Q: The target is a KTSC domain-containing protein from Sphingobium sp. SCG-1.

Target sequence: MRQCRLTSSMLERAGYEEPSRTLWLWFEGGEKYAYQNVPADVFNALCHAESAGTFFNDYIKDRYDFTRDPARRRFGP

Starting antibody Fv, numbered sequentially along each chain: VH: EVQLVESGGGLVRPGRSLRLSCTVSGFTFSKHAMSWVRQAPGKGLEWISFIGKGDRSDTKEYAASVKGRFTISRDDSKNIAYLQMNSLKTEDTAVYYCTRRNRLKIGPYYQSATDVWGQGTTVTVSS VL: DIQMTQSPSSLSASVGDRVTITCRTSQDIKFDLAWYQQKPGKAPKLLIFDADNLYTGVPSRFSGSGSGTVFTLTISSLQPEDFAAYYCQQEFGHPWTFGQGTRLEIK

Folding the sequences together gives this model.
Amino acid sequence: MRQCRLTSSMLERAGYEEPSRTLWLWFEGGEKYAYQNVPADVFNALCHAESAGTFFNDYIKDRYDFTRDPARRRFGP
Amino acid sequence: EVQLVESGGGLVRPGRSLRLSCTVSGFTFSKHAMSWVRQAPGKGLEWISFIGKGDRSDTKEYAASVKGRFTISRDDSKNIAYLQMNSLKTEDTAVYYCTRRNRLKIGPYYQSATDVWGQGTTVTVSS
Amino acid sequence: DIQMTQSPSSLSASVGDRVTITCRTSQDIKFDLAWYQQKPGKAPKLLIFDADNLYTGVPSRFSGSGSGTVFTLTISSLQPEDFAAYYCQQEFGHPWTFGQGTRLEIK
Repeated sequence: MRQCRLTSSMLERAGYEEPSRTLWLWFEGGEKYAYQNVPADVFNALCHAESAGTFFNDYIKDRYDFTRDPARRRFGP
Repeated sequence: EVQLVESGGGLVRPGRSLRLSCTVSGFTFSKHAMSWVRQAPGKGLEWISFIGKGDRSDTKEYAASVKGRFTISRDDSKNIAYLQMNSLKTEDTAVYYCTRRNRLKIGPYYQSATDVWGQGTTVTVSS
Repeated sequence: DIQMTQSPSSLSASVGDRVTITCRTSQDIKFDLAWYQQKPGKAPKLLIFDADNLYTGVPSRFSGSGSGTVFTLTISSLQPEDFAAYYCQQEFGHPWTFGQGTRLEIK
């Protein structure tokens, strides 16, 4: 998974799983979101955005389906 | 000085209720998410509940072992987080800690972490 | 739930030794792992966050490494005050499970 740290009051990290086209966002406080069907170019742009928070609001929020706390639905071995 | 002080523990019979309080000082409480973690005698640590910071305090999470019986809440005007524990069982016997999530600096970036723990309050559930 | 397994469960070592404690996870947790120290009768204290970042005030002999499913805590030169229990915790998904702990005894 490719990752970048973000300078934002809201977002701490982004990760991208290319095979599944899944964008992971780490929010301050510890909440995680997985956004579905996100193009790799959107992830690359987010990592280089001058304001990651503004980019998220403009280009990601309300544009892709998502799951909050996506790892919770996994089961251990 | 940052402080978290748990209170409200004690000896109770199974099936009864207790409310734990975590009184905080030395920081702006409403900017921080909180968790409860417990430790049974001679055992390891178990995360049991989470509540989001002030504007996200409708976000609450629970471990399966307590879900449906325990309720986390907070009152930011009083600087107190709560854990309402209903239908207590003997396996709930533990020291209960409250914990703070904080944004810790890494160069120009920040990363949230659990940086402060209270001293704990002991709950004993026994016939 | 994400299962966390620490190894060893206990160990004894001498002052000056290099000690390594391993935490293995049942699924990929990226970098979302913390290490805590707990002395008898006391609350845990944060040592390492986000897998490899040293918390302010923690001695530089402590370090963390790893990602994905295998993580390590290393004490490069053991001191008498390092007698304690050590816990890893994943913060990747709720519930934020802990490892079972490692008890470190100083010879």

A: The structures and binding outcomes discussed here all come from computation, with nothing measured.

Q: What happens with VH Y110N in CDR-H3, VL F31I in CDR-L1 and VL H94F in CDR-L3?

A: The modelled interaction gets much weaker. Originally, VH Y110 grazes target E12, VL F31 rests against target Q3, and VL H94 hydrogen-bonds to target D69. The mutant has no reliable pose, so no single mutation can be blamed. The starting design remains the current lead.

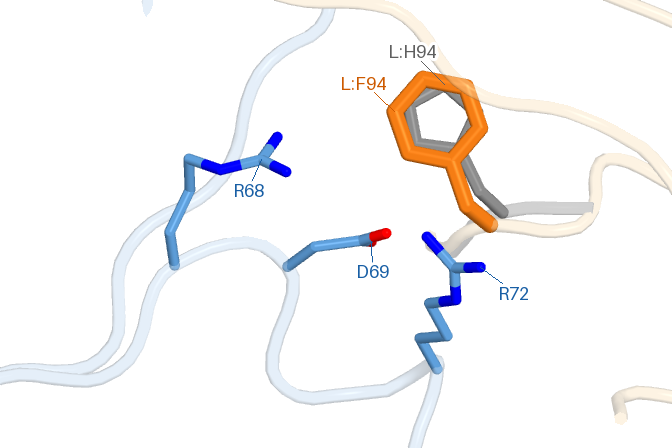
VL H94F overlaid on the earlier pose near target R68, D69 and R72, with the old side chain gray, the new one orange and target residues blue. Only one of the repeated predictions is pictured each time, with dashes for its possible hydrogen bonds; some don't hold up in repeat predictions, and the text doesn't count them.

Q: How about VH S112E in CDR-H3 with VL F92Q in CDR-L3?

A: They are expected to reduce affinity sharply, and no dependable pose emerges. VH S112 normally hydrogen-bonds to target E12 and the backbone of G29, where a longer, acidic glutamate might be crowded and repelled. Glutamine also removes the VL F92 ring that lies against target W24, W26 and A71. Either change could be responsible.

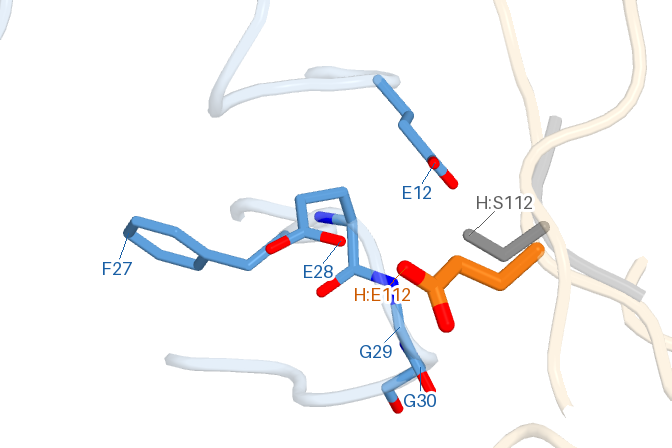
VH S112E overlaid on the earlier pose, with target E12, E28 and G29.

Q: And VL I29V in CDR-L1, together with VL F31I and H94F?

A: The modelled interaction gets stronger, making this the current lead. VL position 29 makes no lasting target contact with either residue. VL I31 packs against target R13, whereas phenylalanine met Q3. VL F94 gives up histidine's side-chain hydrogen bond to target D69 but keeps the backbone bond and packing. VH F50 and T59 now pack against target E31, and VL F92 against target K32, while VL K30 leaves target W26. Better packing may explain the gain, but credit belongs to the trio.

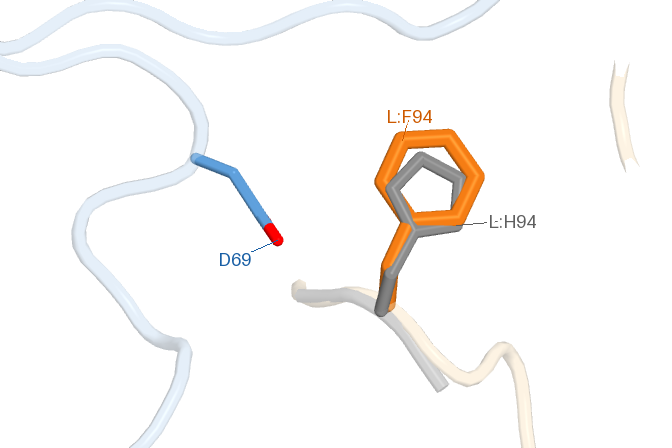
VL H94F beside target D69.

Q: What does VH P108K in CDR-H3 do?

A: It is expected to enhance affinity, and joins the current lead. Both proline and lysine only brush target T7, so direct contact does not explain the gain. Elsewhere, VH K67 is no longer close to the like-charged target R72, and VH R103 loses its salt bridge to target E12. Removing proline's backbone constraint may let the loop settle differently.

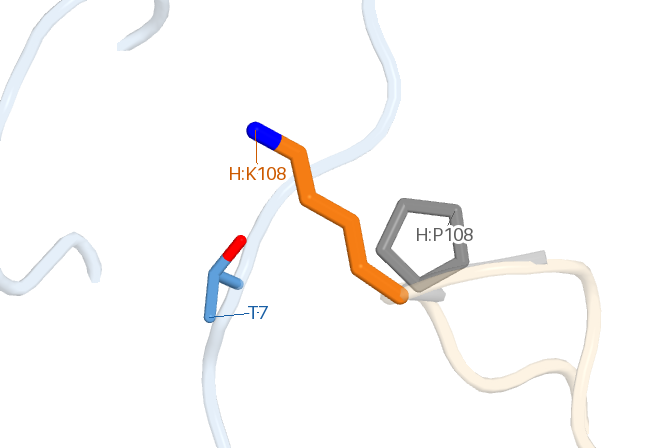
VH P108K beside target T7.

Q: What about VH R103L and Y110I, both in CDR-H3?

A: A much weaker modelled interaction results, with no trustworthy pose. In the current lead, VH R103 hydrogen-bonds to the backbone of target S8 and lies against E28, while VH Y110 skims target E12. Two hydrophobic side chains may suit this polar, acidic patch poorly, though their effects cannot be separated.

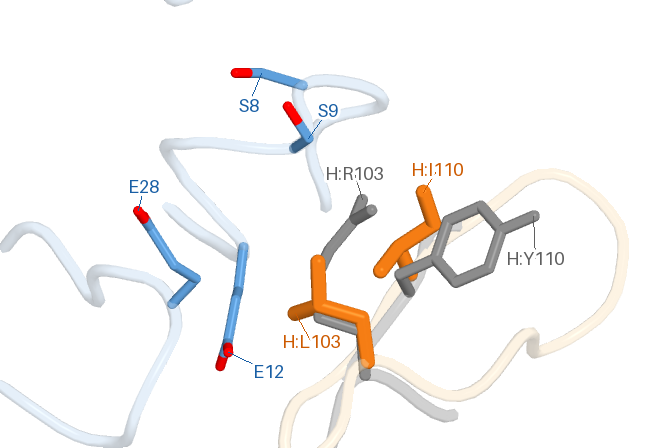
VH R103L and Y110I with target S8, S9, E12 and E28.

Q: How does VH R56K in CDR-H2 fare?

A: It is expected to reduce affinity greatly. Arginine forms a salt bridge with target E31 and a hydrogen bond with Y33, whereas lysine makes only glancing contact with target F27 and E31. VH F50 also loses its packing on target E31. Positive charge alone seems insufficient: arginine's longer reach and multiple hydrogen-bond donors probably let it hold both partners.

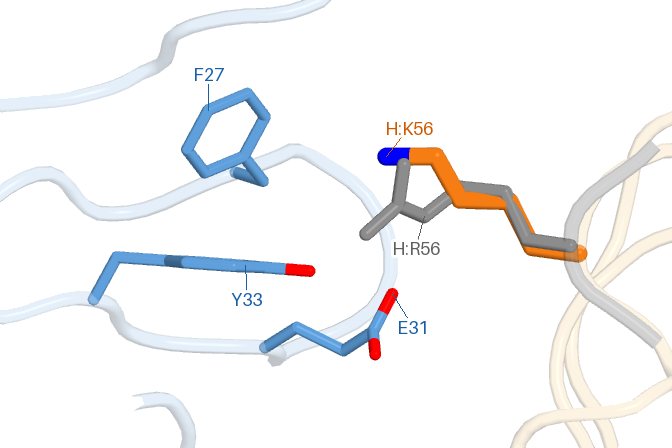
VH R56K with target F27, E31 and Y33.

Q: What about VH Y110N alone?

A: Predicted affinity is essentially unchanged, so the current lead stays. Asparagine grazes target E12 just as tyrosine does, although neighbouring VH Q111 loses a hydrogen bond to that glutamate. The aromatic ring appears dispensable here.

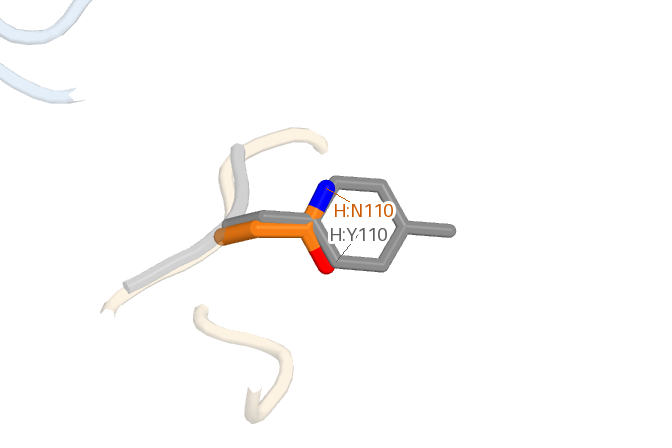
VH Y110N, with no target residue near enough to be drawn.

Q: And VH K53R in CDR-H2 with VL F94K?

A: This pair makes the modelled interaction far weaker. VH R53 keeps the salt bridge to target E28 but loses lysine's packing. VL K94 keeps the backbone bond to target D69, loses the ring's packing and forms a salt bridge with target E31. Meanwhile, VH R56 abandons target E31 and Y33 for E28. The new lysine may displace that arginine, though neither mutation is isolated.

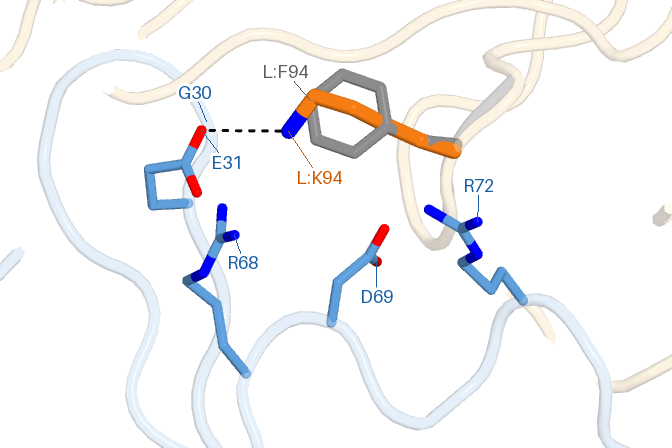
VL F94K with target E31, R68, D69 and R72.

Q: What if VH Y110N is paired with VL Y55L in CDR-L2?

A: The modelled interaction holds about level, and neither mutation is kept. VH N110 again skims target E12, and VL position 55 has no persistent target contact before or after. VH K108 and Y109 gain packing on target T7, and VH Q111 a hydrogen bond to target R5, without a clear predicted benefit.

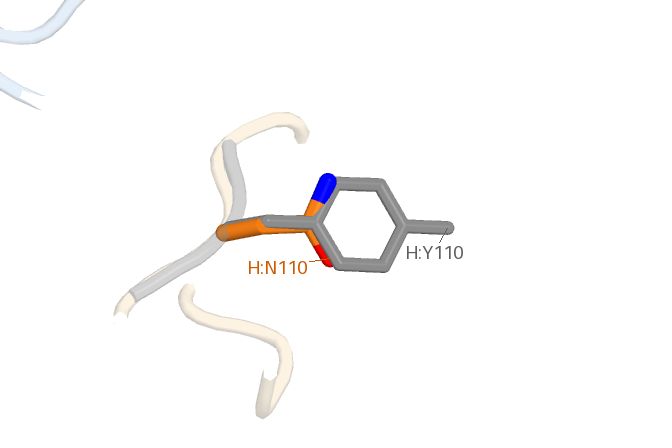
VH Y110N, shown without target residues because none is close enough.

Q: What comes of VH S112T?

A: It is expected to reduce affinity substantially. Threonine retains all of serine's contacts with target E12 and G29, so those do not explain the loss. However, VH R101 loses its hydrogen bond to the backbone of target G29, and VH K67 again approaches target R72, although VH R103 regains its salt bridge to target E12. The added methyl group may disturb a tight fit.

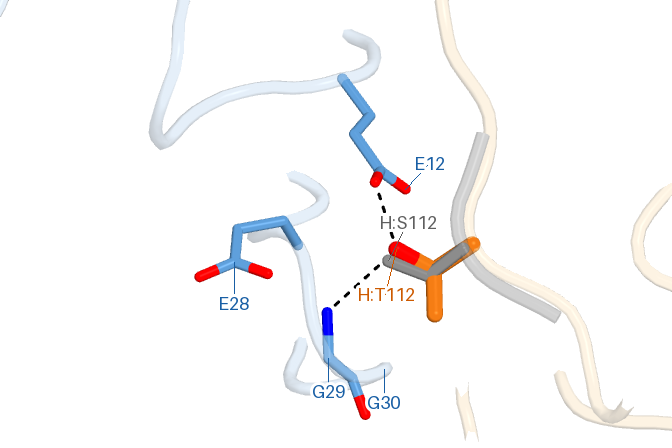
VH S112T with target E12, E28, G29 and G30.

Q: How about VH R56K and Y110H with VL D32W in CDR-L1?

A: The modelled interaction gets drastically weaker, leaving no credible pose. In the current lead, VL D32 forms a salt bridge with target R13 and a hydrogen bond with W26, and bulky, neutral tryptophan is a poor substitute for that carboxylate. Yet VH R56K already carries a large predicted cost alone, so the effects of VL D32W and of VH Y110H, at the fringe near target E12, remain unknown.

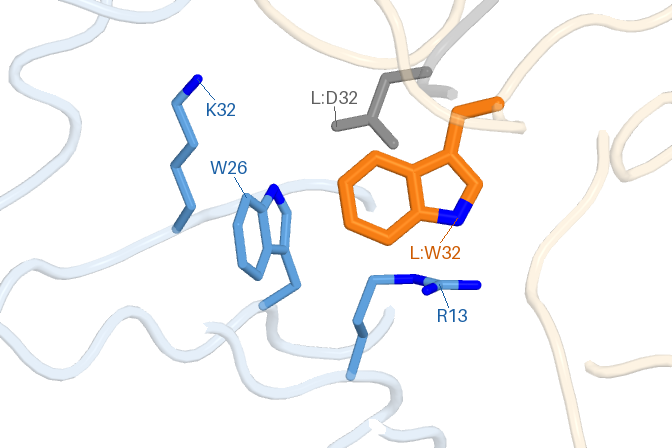
VL D32W with target R13, W26 and K32.

Q: What about VH Y109R in CDR-H3, VL I31V, and VL D50Y in CDR-L2?

A: Together they are expected to reduce affinity severely, and the pose becomes uncertain. Beforehand, VH Y109 lies against target R5 and L6, VL I31 against target R13, and VL D50 forms a salt bridge with target R5. Adding a positive charge near that arginine while removing its acidic partner is plausibly unfavourable. Valine may also offer less packing.

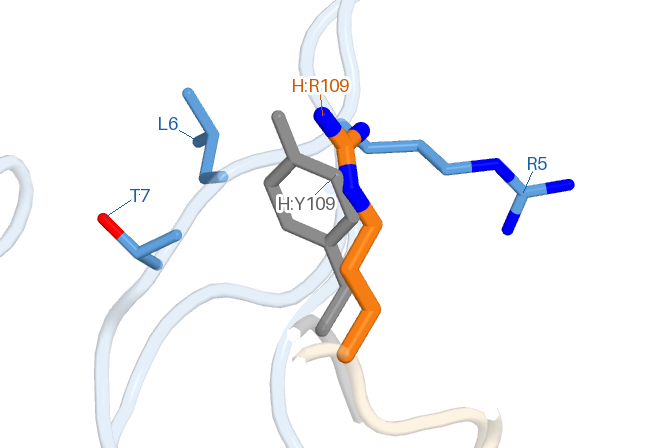
VH Y109R with target R5, L6 and T7.

Q: And VH Y109R with VL I31Y?

A: Again the modelled interaction is much weaker, with no settled pose. Repulsion between VH R109 and target R5 could explain both mutants that carry it. Still, VL I31Y puts a larger ring where isoleucine meets target R13, so the cause stays uncertain.

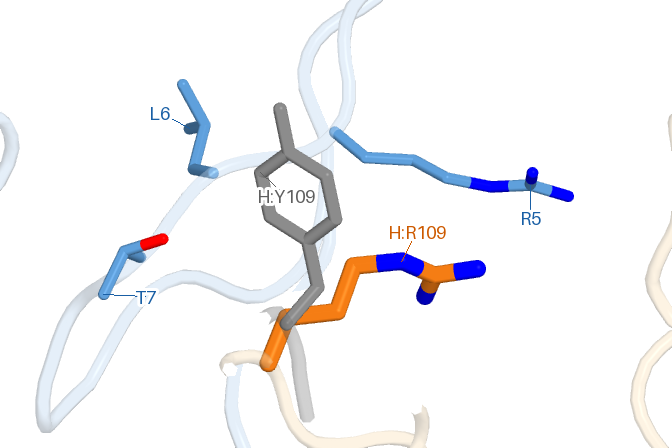
VH Y109R beside target R5, L6 and T7.

Q: What does VH N102G in CDR-H3 do?

A: It leaves predicted affinity about where it is, and the current lead stands. Neither asparagine nor glycine makes sustained contact with the target. VH Q111 gains a hydrogen bond to target R5, apparently too little to matter.

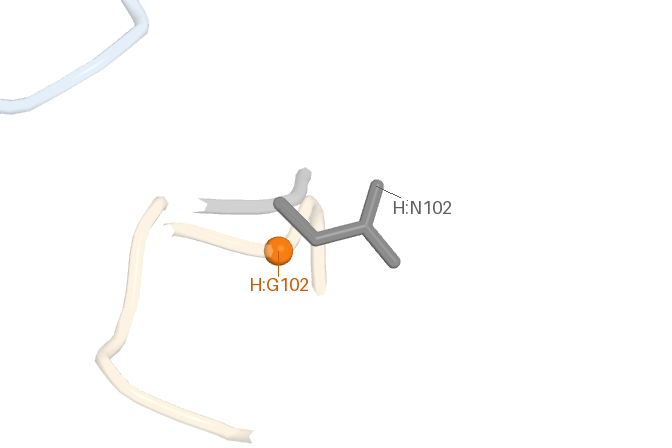
VH N102G, with no target residue within drawing range.

Q: What about VH N102G and Y110N together?

A: The modelled interaction gets stronger, and this mutant becomes the current lead. VH G102 still has no regular target contact, but VH N110 now hydrogen-bonds to the backbone of target S8, a bond that VH R103 gives up. VH R101 gains packing on target G29 and VH Q111 bonds to target R5, while VH K53 loses packing on target E28. Since neither mutation helps alone, glycine's flexibility may let the loop bring asparagine into position.

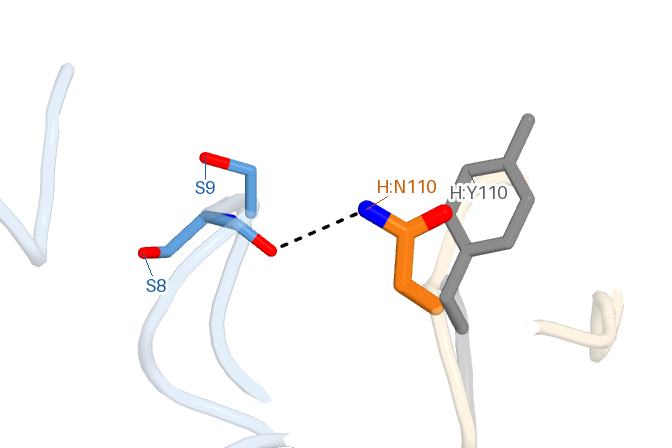
VH Y110N with target S8 and S9.

Q: Which design is best overall?

A: That mutant, which carries VH N102G, P108K and Y110N with VL I29V, F31I and H94F. Its interface is confidently modelled, and its predicted binding is far stronger than the starting design's.

Final sequence: VH: EVQLVESGGGLVRPGRSLRLSCTVSGFTFSKHAMSWVRQAPGKGLEWISFIGKGDRSDTKEYAASVKGRFTISRDDSKNIAYLQMNSLKTEDTAVYYCTRRGRLKIGKYNQSATDVWGQGTTVTVSS VL: DIQMTQSPSSLSASVGDRVTITCRTSQDVKIDLAWYQQKPGKAPKLLIFDADNLYTGVPSRFSGSGSGTVFTLTISSLQPEDFAAYYCQQEFGFPWTFGQGTRLEIK

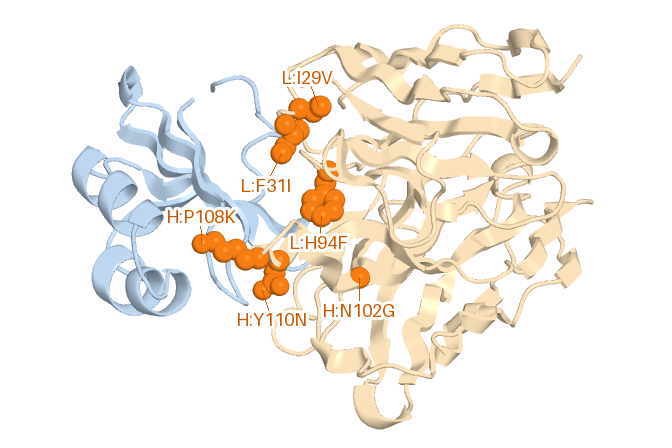
The whole final complex, with the target pale blue, the binder pale orange and side chains that differ from the start as orange spheres.

Q: What does this target want from a binder?

A: The predictions most clearly favor arginine at VH 56, bridging target E31 and Y33, and a small serine at VH 112, against target E12 and G29. Even lysine and threonine, respectively, are heavily penalized.

Other preferences rest on contacts and combined mutations, so they are less certain. Basic VH K53 and R103 meet target E28, and VH R101 bonds to the backbone of target G29. Acidic VL D32 and D50 pair with target R13 and R5, and VH E61 with target R68 and R72. Aromatic rings supply packing: VL F92 against target W24 and W26, VL F94 against target D69, and VH Y109 against target R5 and L6. VL I31 rests on target R13, in a design that also has VL V29.

Within CDR-H3, the predictions favor lysine over proline at VH 108, and VH G102 together with N110. They suggest avoiding extra bulk at VH 112, positive charge at VH 109 or VL 94, and hydrophobic replacements for the charged residues that engage the target.